# Reading a minibinder's interface with a plant gamma-glutamylcyclotransferase family protein

The surface this binder covers is built from loops and short helical stretches. One side offers a glycine- and proline-containing loop beside a helix, and the other offers leucines interspersed with acidic side chains. The target is a gamma-glutamylcyclotransferase family protein from the mimosoid clade, possibly one domain of it. Every structure and binding outcome here is a computed prediction, not a laboratory measurement.

Target sequence: MVLTKVKMSELDVEVAGGKLDLIYTYGTLKKGFPNHHVLEDMIGKNDAVFRGSCMTIEQYPLVCGLYGVPYMIHLPGSGNRIKGELYGVTSRGLPQLDELEGLTMKHYERHRVRVAMEEGSAEELEAEAYFAHGSYGEALWKKRGQLGMSEYRLEDALDYMKMEQRAQYKSVVHELFEFVGSAPTNSGD

Starting binder: NKLTPEQEERVEKKLDRIAELRASYKSMAESGRGGVTDEEYKEFMEFLDEIESRLQQQLKESQQ

Co-folded model of the target and the binder:
Amino acid sequence: MVLTKVKMSELDVEVAGGKLDLIYTYGTLKKGFPNHHVLEDMIGKNDAVFRGSCMTIEQYPLVCGLYGVPYMIHLPGSGNRIKGELYGVTSRGLPQLDELEGLTMKHYERHRVRVAMEEGSAEELEAEAYFAHGSYGEALWKKRGQLGMSEYRLEDALDYMKMEQRAQYKSVVHELFEFVGSAPTNSGD
Amino acid sequence: NKLTPEQEERVEKKLDRIAELRASYKSMAESGRGGVTDEEYKEFMEFLDEIESRLQQQLKESQQ
């Protein structure tokens, strides 16, 4: 086995497009999960590359909210180490993921995460992940009993309802505030 | 073993999701870009078969 670190400069995508952002995903974007087609399309356009399975070094809460949607919550040291996947993403591709994850709507937000790769010598890398937005994340953790998962599994994804299959009249963020029982104080602020 | 109408609808939606996951996984595997081995493909489909069978049995028992 080659030593353990896959350098960005060794990938055709890096050579063609410069540096890749490392994106850790734990939910519906994973291989075989309901939104993976977004990453598969990006891979076909040379905007992403699969880097391997990995696990967070720190513990984080991971719970399902509404519609079978998974939320990792930025409370390091709570919950579990989370199993997921690592992707390299071009600067052209990253805004597409940001849009999917609803950053402008404050559904998710990106934070740094350290991960250990499952293959090889458990190489440690810094990446970014989409966490529940801070406006509701802790309240969601409490609403779910502060008992998290270590992995969003295919069985969990069976409850996942895509945006097109939902009633399109309510934002998911608004529904999350109602679910957790907090008064909405950040309605688009 | 009787399900409410809401519970039956939820089971039926899960079965629809399984069909979607099968189709998307098959498409990814046929593209060659996903790096899916024959063994991974078999394991994925067998896992979905198991869940599907349990859900179908649940509906069958509820309707009797």
């Amino acid at each position: 086995m080659v030593l353990t670190k896959v350098k960005m400069s060794e990938l055709d995508v890096e050579v063609a497009g410069g540096k890749l952002d490392l994106i850790y995903t734990y939910g519906t974007l994973k291989k075989g999960f309901p939104n993976h087609h977004v990453l598969e399309d990006m891979i076909g356009k040379n905007d992403a590359v699969f880097r391997g399975s990995c696990m967070t070094i720190e513990q984080y809460p991971l719970v399902c909210g509404l519609y079978g949607v998974p939320y990792m919550i930025h409370l390091p040291g709570s919950g579990n180490r989370i199993k997921g996947e690592l992707y390299g993403v071009t600067s052209r591709g990253l805004p597409q993921l940001d849009e999917l994850e609803g950053l402008t709507m404050k559904h998710y937000e990106r934070h740094r995460v350290r991960v250990a790769m499952e293959e090889g010598s458990a190489e440690e890398l810094e990446a970014e992940a989409y966490f529940a937005h801070g406006s509701y994340g802790e309240a969601l953790w409490k609403k779910r009993g502060q008992l998290g998962m270590s992995e969003y599994r295919l069985e969990d994804a069976l409850d996942y309802m895509k945006m097109e299959q939902r009633a399109q009249y309510k934002s998911v963020v608004h529904e999350l505030f109602e679910f957790v029982g907090s008064a909405p104080t950040n309605s688009g602020d | 073993n009787k399900l409410t109408p809401e519970q039956e609808e939820r089971v039926e939606k899960k079965l629809d999701r399984i069909a979607e996951l099968r189709a998307s996984y098959k498409s990814m595997a046929e593209s060659g870009r996903g790096g899916v081995t024959d063994e991974e493909y078999k394991e994925f489909m067998e896992f979905l078969d198991e869940i599907e069978s349990r859900l179908q049995q649940q509906l069958k028992e509820s309707q009797q």

The binder has 64 residues and meets the target with two helices and their connecting loop. The first helix runs from the target's L158 and D159, past P34 and G32, to E40. The second lies against the target's G32, L154 and E155.

Replacements are always in the binder. Each variant is made from and compared with the reference, the best design so far, which is initially the starting binder.

## 1. K14→V and R33→Q

The K14→V, R33→Q variant is predicted to bind less well than the reference. In the first helix, K14 rests against target L158 and forms a salt bridge with target D159, while R33 in the loop touches target G44. The variant has no reliable placement on the target. Valine cannot make the salt bridge, a plausible cost, though either replacement could be responsible. Both are dropped.

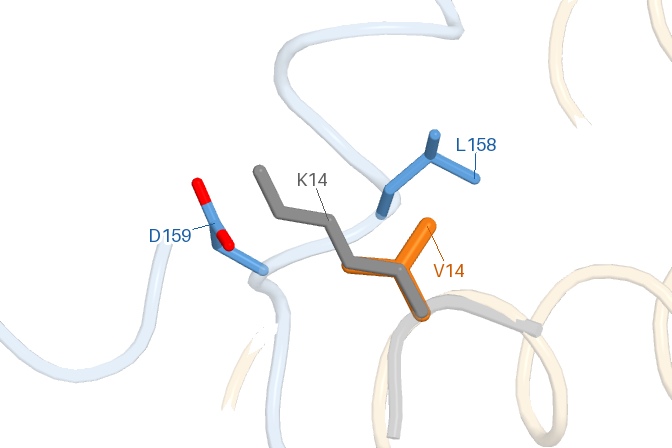
K14→V overlaid on the reference pose near target L158 and D159, with the old side chain gray, the new one orange and target residues blue. Each close-up shows one of several predicted models, with close polar atoms joined by dashes; the description keeps to bonds found in a majority of the models.

## 2. R17→K and L55→Q

Together, R17→K and L55→Q disfavor predicted binding. R17, in the first helix, lies against target L158 and Y160 and hydrogen-bonds to the Y160 backbone, close to the like charge of target K162. L55, in the second helix, only grazes target L158. Lysine keeps the charge with different hydrogen-bonding geometry, but without a dependable pose we cannot assign the loss. The reference stands.

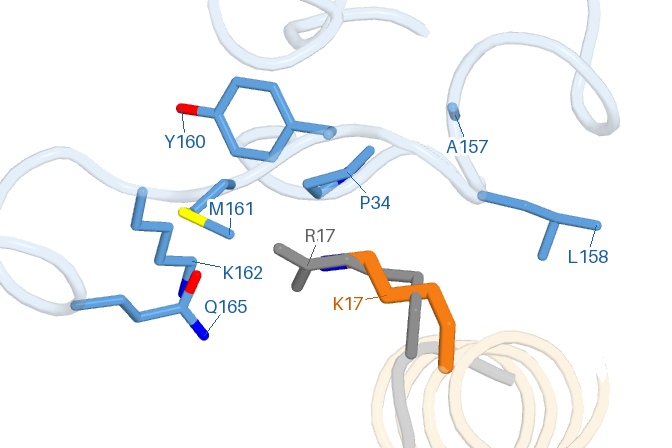
R17→K among target residues including L158, Y160 and K162.

## 3. R17→Y and E20→Q

The pairing of R17→Y with E20→Q is computed to lower affinity. Tyrosine puts a rigid ring where arginine reaches the target's Y160 backbone, and glutamine neutralizes a first-helix residue that just brushes target Q165. The ring may fit poorly here, but the pose is uncertain and the effects cannot be separated. Neither is kept.

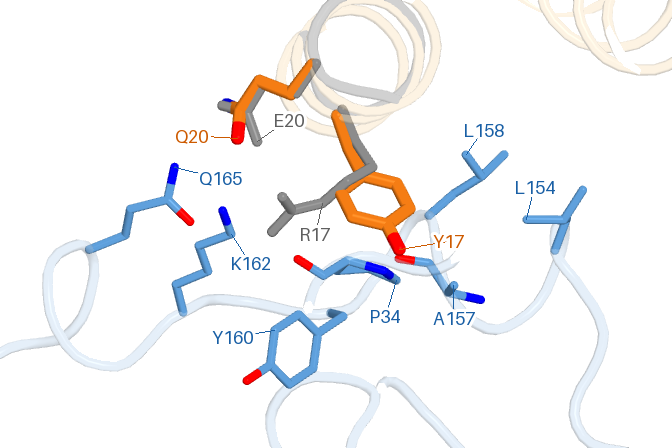
R17→Y and E20→Q overlaid on the reference pose near target L158, Y160 and Q165.

## 4. K14→R

With K14→R, the binder is expected to associate more readily than the reference. Arginine preserves both the packing against target L158 and the salt bridge to target D159, and the binder's R10 now pairs with D159 too. The gain may come from this fuller pairing with the acidic side chain. This variant becomes the reference.

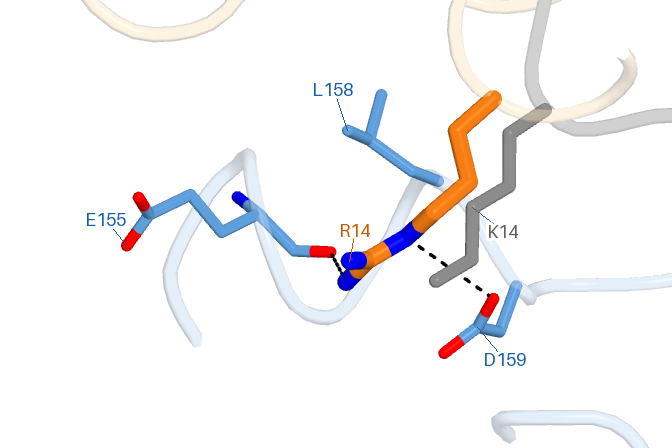
K14→R beside target E155, L158 and D159.

## 5. R14→F and M28→A

The R14→F, M28→A variant falls far below the reference in predicted binding. Phenylalanine cannot reproduce the salt bridge to target D159. Farther along the first helix, alanine removes most of a side chain that lies against target K31 and E40. No trustworthy pose emerges, perhaps because both ends of the interface are disturbed at once. Both replacements are discarded.

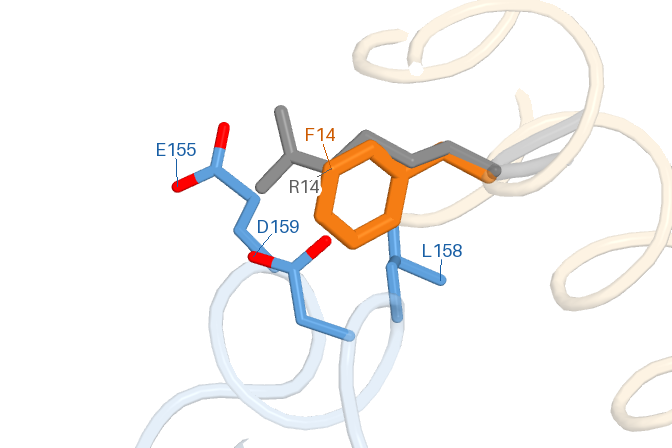
R14→F overlaid on the reference pose beside target E155, L158 and D159.

## 6. M28→R

On its own, M28→R strongly disfavors predicted binding. Methionine fits against target K31 and E40, whereas the arginine variant cannot be placed with confidence. Although target E40 offers an opposite charge, target K31 offers a like one, so the site probably suits a flexible, neutral side chain. M28 stays.

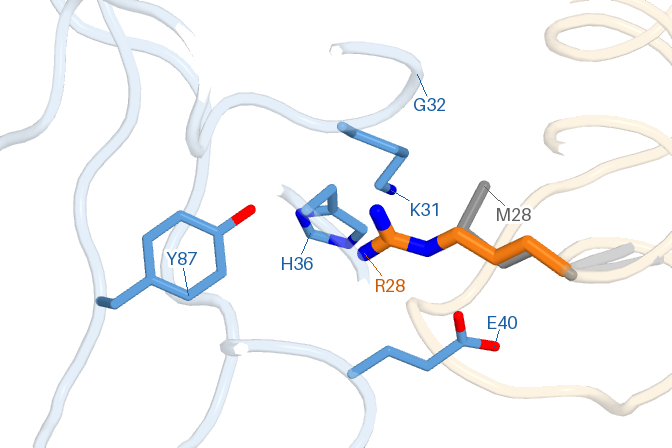
M28→R near target K31, H36 and E40.

## 7. S27→R and R33→L

The S27→R, R33→L variant is predicted to enhance affinity. Position 27, in the first helix, makes no persistent target contact before or after. In the loop, R33 skims target E40, I43 and G44, and leucine skims only I43 and G44. These contacts do not explain the gain or show which replacement provides it. Both enter the reference.

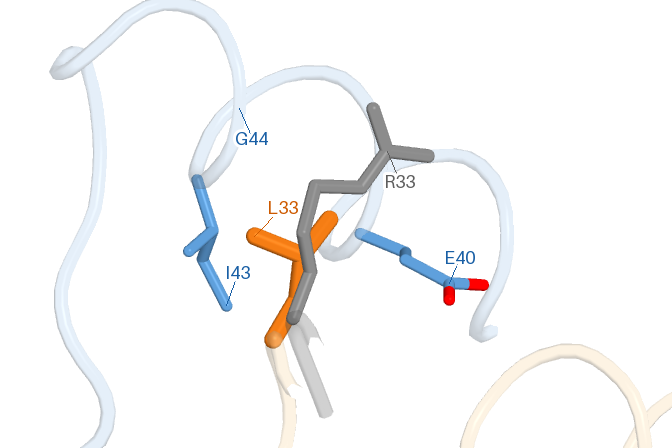
R33→L near target E40, I43 and G44.

## 8. R10→Q and I18→K

Carrying R10→Q and I18→K, the binder is expected to associate far less readily. Both sit in the first helix, where R10 pairs with target D159 and I18 leans on target L158. The variant has no reliable pose. It removes a charge from beside an acid and adds one beside a leucine, and either could hurt. The reference is unchanged.

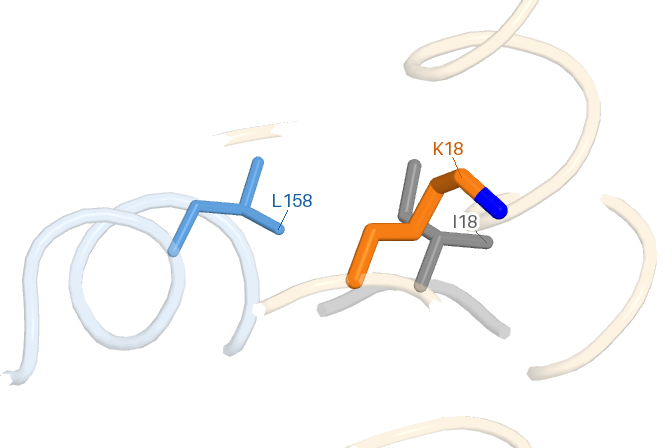
I18→K beside target L158.

## 9. Y25→N

The Y25→N variant's predicted binding surpasses the reference. Tyrosine, in the first helix, simply rests against target G32. Asparagine keeps that contact and adds a hydrogen bond to the G32 backbone. Glycine leaves its backbone accessible, which likely suits a short polar partner.

Nearby, the binder's M28 gains contact with target H36, and its F44 with target K31. The backbone hydrogen bond from binder G34 moves from target K31 to H36. N25 is carried forward.

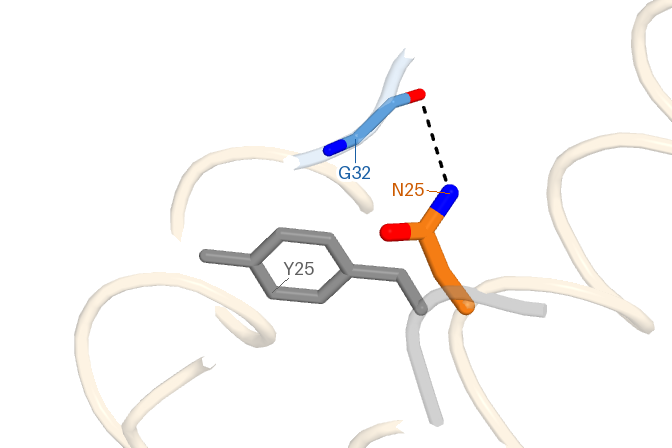
Y25→N beside target G32.

## 10. F44→Q and R54→Y

In the second helix, F44→Q and R54→Y together greatly disfavor predicted binding. F44 covers target K31 and G32, while glutamine makes only glancing contact with these and target L154. R54 forms a salt bridge with target E155, while tyrosine finds no lasting partner.

The binder's N25 also loses its hold on target G32, and its G34 loses the bond to target H36, suggesting that the loosening spreads. Neither replacement is kept.

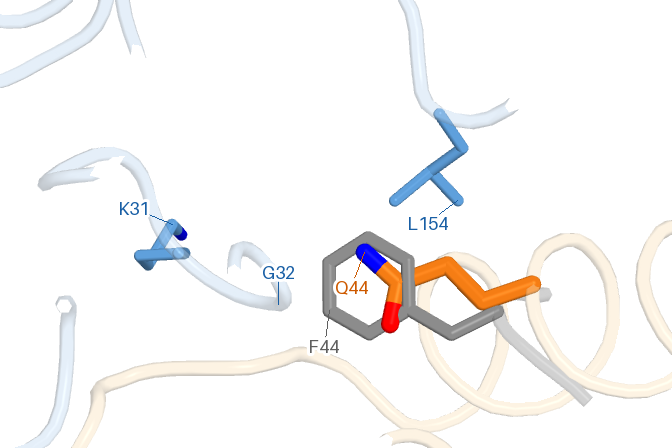
F44→Q near target K31, G32 and L154.

## 11. L21→I and R27→M

Combining L21→I with R27→M is computed to lower affinity sharply. In the first helix, L21 sits against target P34, and R27 forms a salt bridge with target E40 in the current reference. Isoleucine branches closer to the backbone and may fit the proline less well, while methionine forfeits the charge. With the pose unresolved, both explanations remain open. The reference stands.

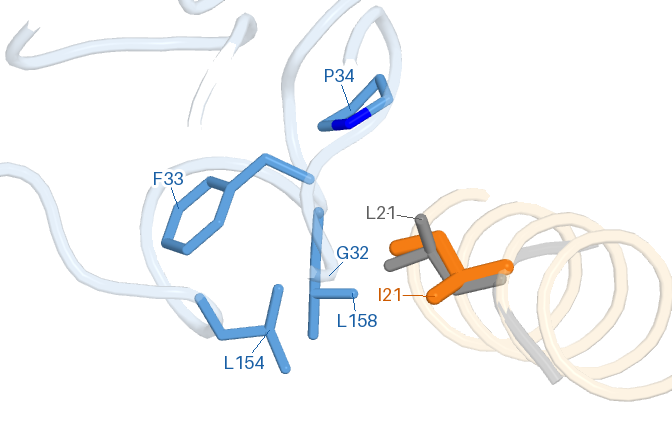
L21→I overlaid on the reference pose near target F33, P34 and L158.

## 12. F44→N

With F44→N alone, the binder is predicted to associate far less readily. The ring that covers target K31 and G32 gives way to a small amide, and no convincing pose remains. This isolates position 44 and suggests that it needs a broad nonpolar surface, consistent with the earlier glutamine variant. F44 stays.

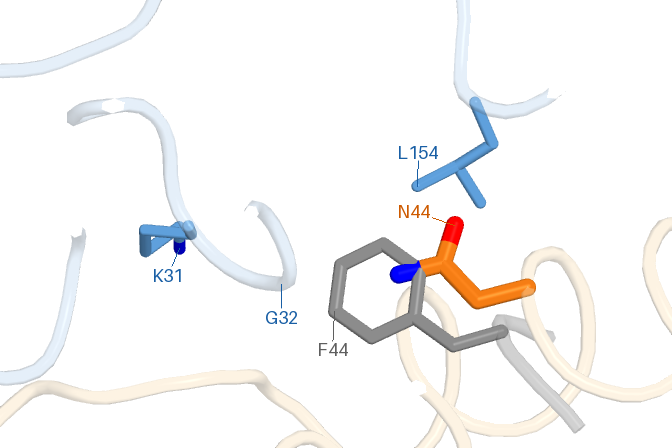
F44→N near target K31, G32 and L154.

## 13. G34→A

The G34→A variant underperforms the reference in predicted binding. The loop glycine hydrogen-bonds through its backbone to target H36. Alanine loses that bond and only brushes target K31, H36 and I43. Even a methyl group may crowd this approach or restrict the loop's shape, so glycine is retained.

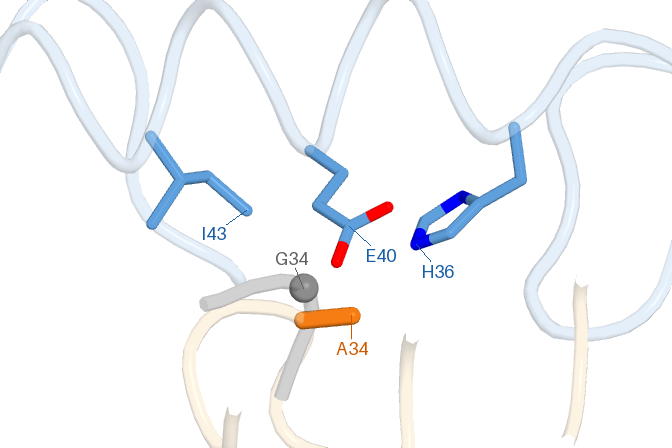
G34→A near target H36, E40 and I43.

## 14. R17→S

R17→S favors predicted binding. In the current reference, arginine touches target L158 and hydrogen-bonds to target Q165 and the Y160 backbone. Serine gives up those bonds but stays against L158 and hydrogen-bonds to its backbone. The binder's L21 also gains contact with target F33.

A small side chain may let the helix settle closer, an option that the lysine and tyrosine tried earlier would not offer. S17 joins the reference.

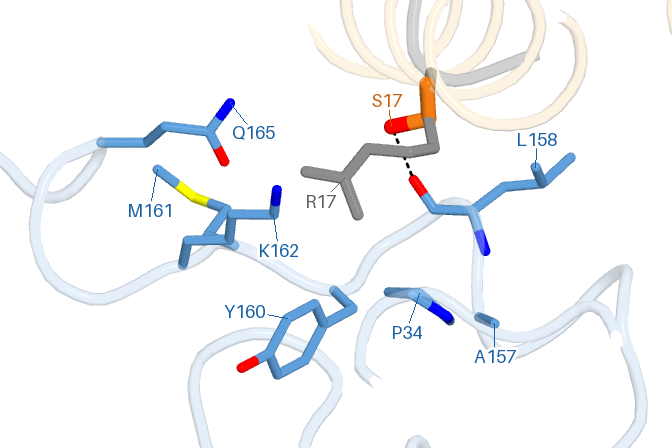
R17→S among target residues including L158, Y160 and Q165.

## 15. R10→Q

Tested alone, R10→Q is predicted to be affinity-lowering. The salt bridge to target D159 dwindles to a faint contact. The binder's R14 loses a hydrogen bond to the target's E155 backbone, and its L21 loses target F33, although the binder's own E40 gains contact with target K31. The charge at position 10 seems to help seat the first helix, and R10 stays.

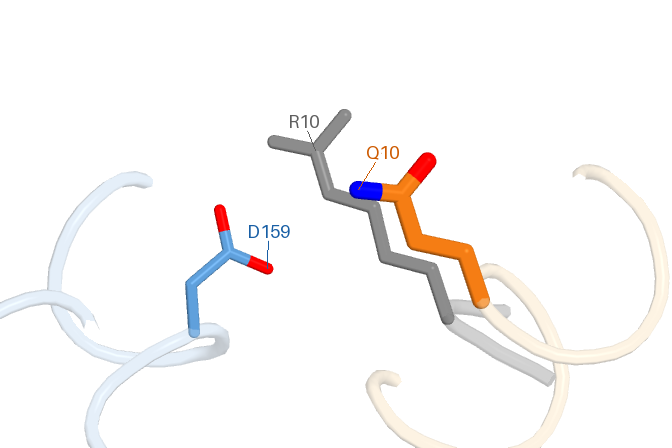
R10→Q beside target D159.

## 16. G34→H

The G34→H variant is expected to associate much less readily than the reference. Histidine loses the backbone bond to target H36 and makes only marginal contact with target K31, H36, E40 and I43. The binder's N25 also comes away from target G32. The larger penalty than with alanine suggests that the loop has little room for a side chain. G34 stays.

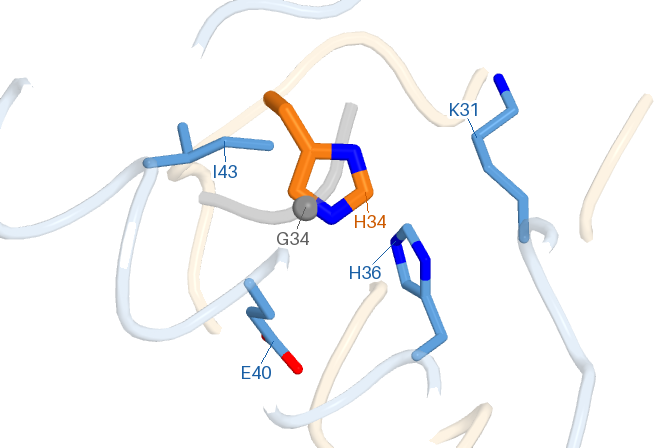
G34→H near target K31, H36, E40 and I43, with the old binder overlaid on the new pose.

## 17. R14→K and F47→E

The R14→K, F47→E variant outperforms the reference in predicted binding. Lysine keeps the contacts with target L158 and D159 but gives up the backbone hydrogen bond and salt bridge that arginine makes here with target E155. In the second helix, F47 hardly reaches target L154, whereas glutamate settles against it. The binder's F44 gains contact with L154 too, while its I51 loses target L158.

Better packing around L154 may outweigh the losses. Arginine was favored over lysine earlier, so this pair does not establish lysine as better on its own. Both replacements are kept.

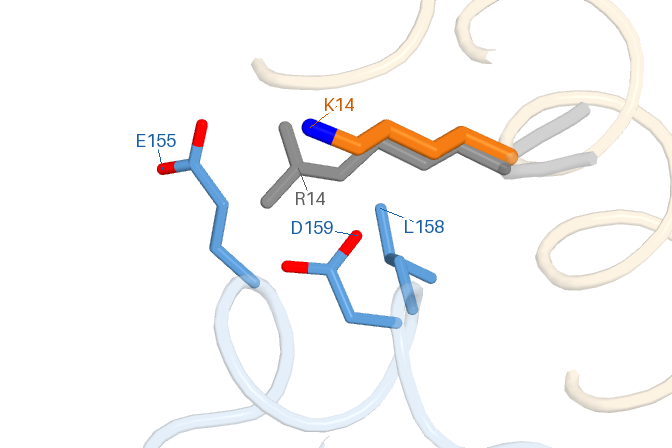
R14→K beside target E155, L158 and D159.

## What this target wants from a binder

The last variant is the best overall, with a confidently modelled interface and predicted binding far better than the start. It carries R17→S, Y25→N, S27→R, R33→L and F47→E, with position 14 back to lysine.

Final binder: NKLTPEQEERVEKKLDSIAELRASNKRMAESGLGGVTDEEYKEFMEELDEIESRLQQQLKESQQ

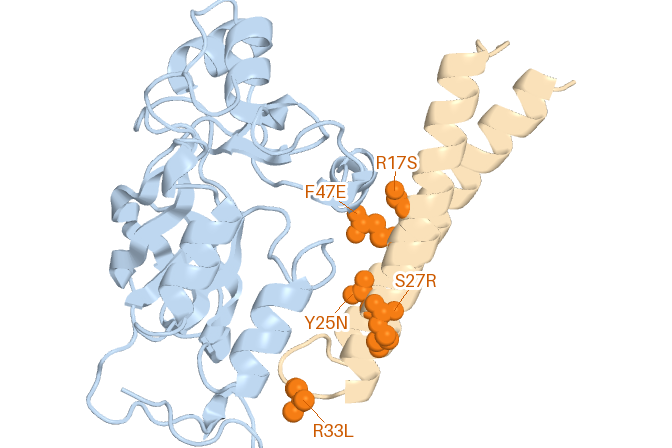
The final complex, with the target pale blue, the binder pale orange and side chains that differ from the start as orange spheres.

The predictions favor positive charge facing the target's acidic patch: binder R10 and a lysine or arginine at 14 for target D159. Binder R54 pairs with target E155, though it is never changed alone.

They favor short polar side chains where target backbone is accessible, with S17 reaching target L158 and N25 reaching target G32. Glycine at binder position 34 accompanies the backbone bond to target H36.

Nonpolar packing supports these bonds. Binder F44 covers target K31, G32 and L154, and M28 meets target H36 and E40. With less direct evidence, I18 suits target L158 and L21 suits target F33 and P34. The final model also places binder E47 against target L154 and I51 against target E155, with binder S31 bonded to target E40 and binder E40 paired with target K31.

The clearest things to avoid in the binder, according to the predictions, are a small polar residue at 44, arginine at 28, added bulk at 34 and loss of the positive charge at 10.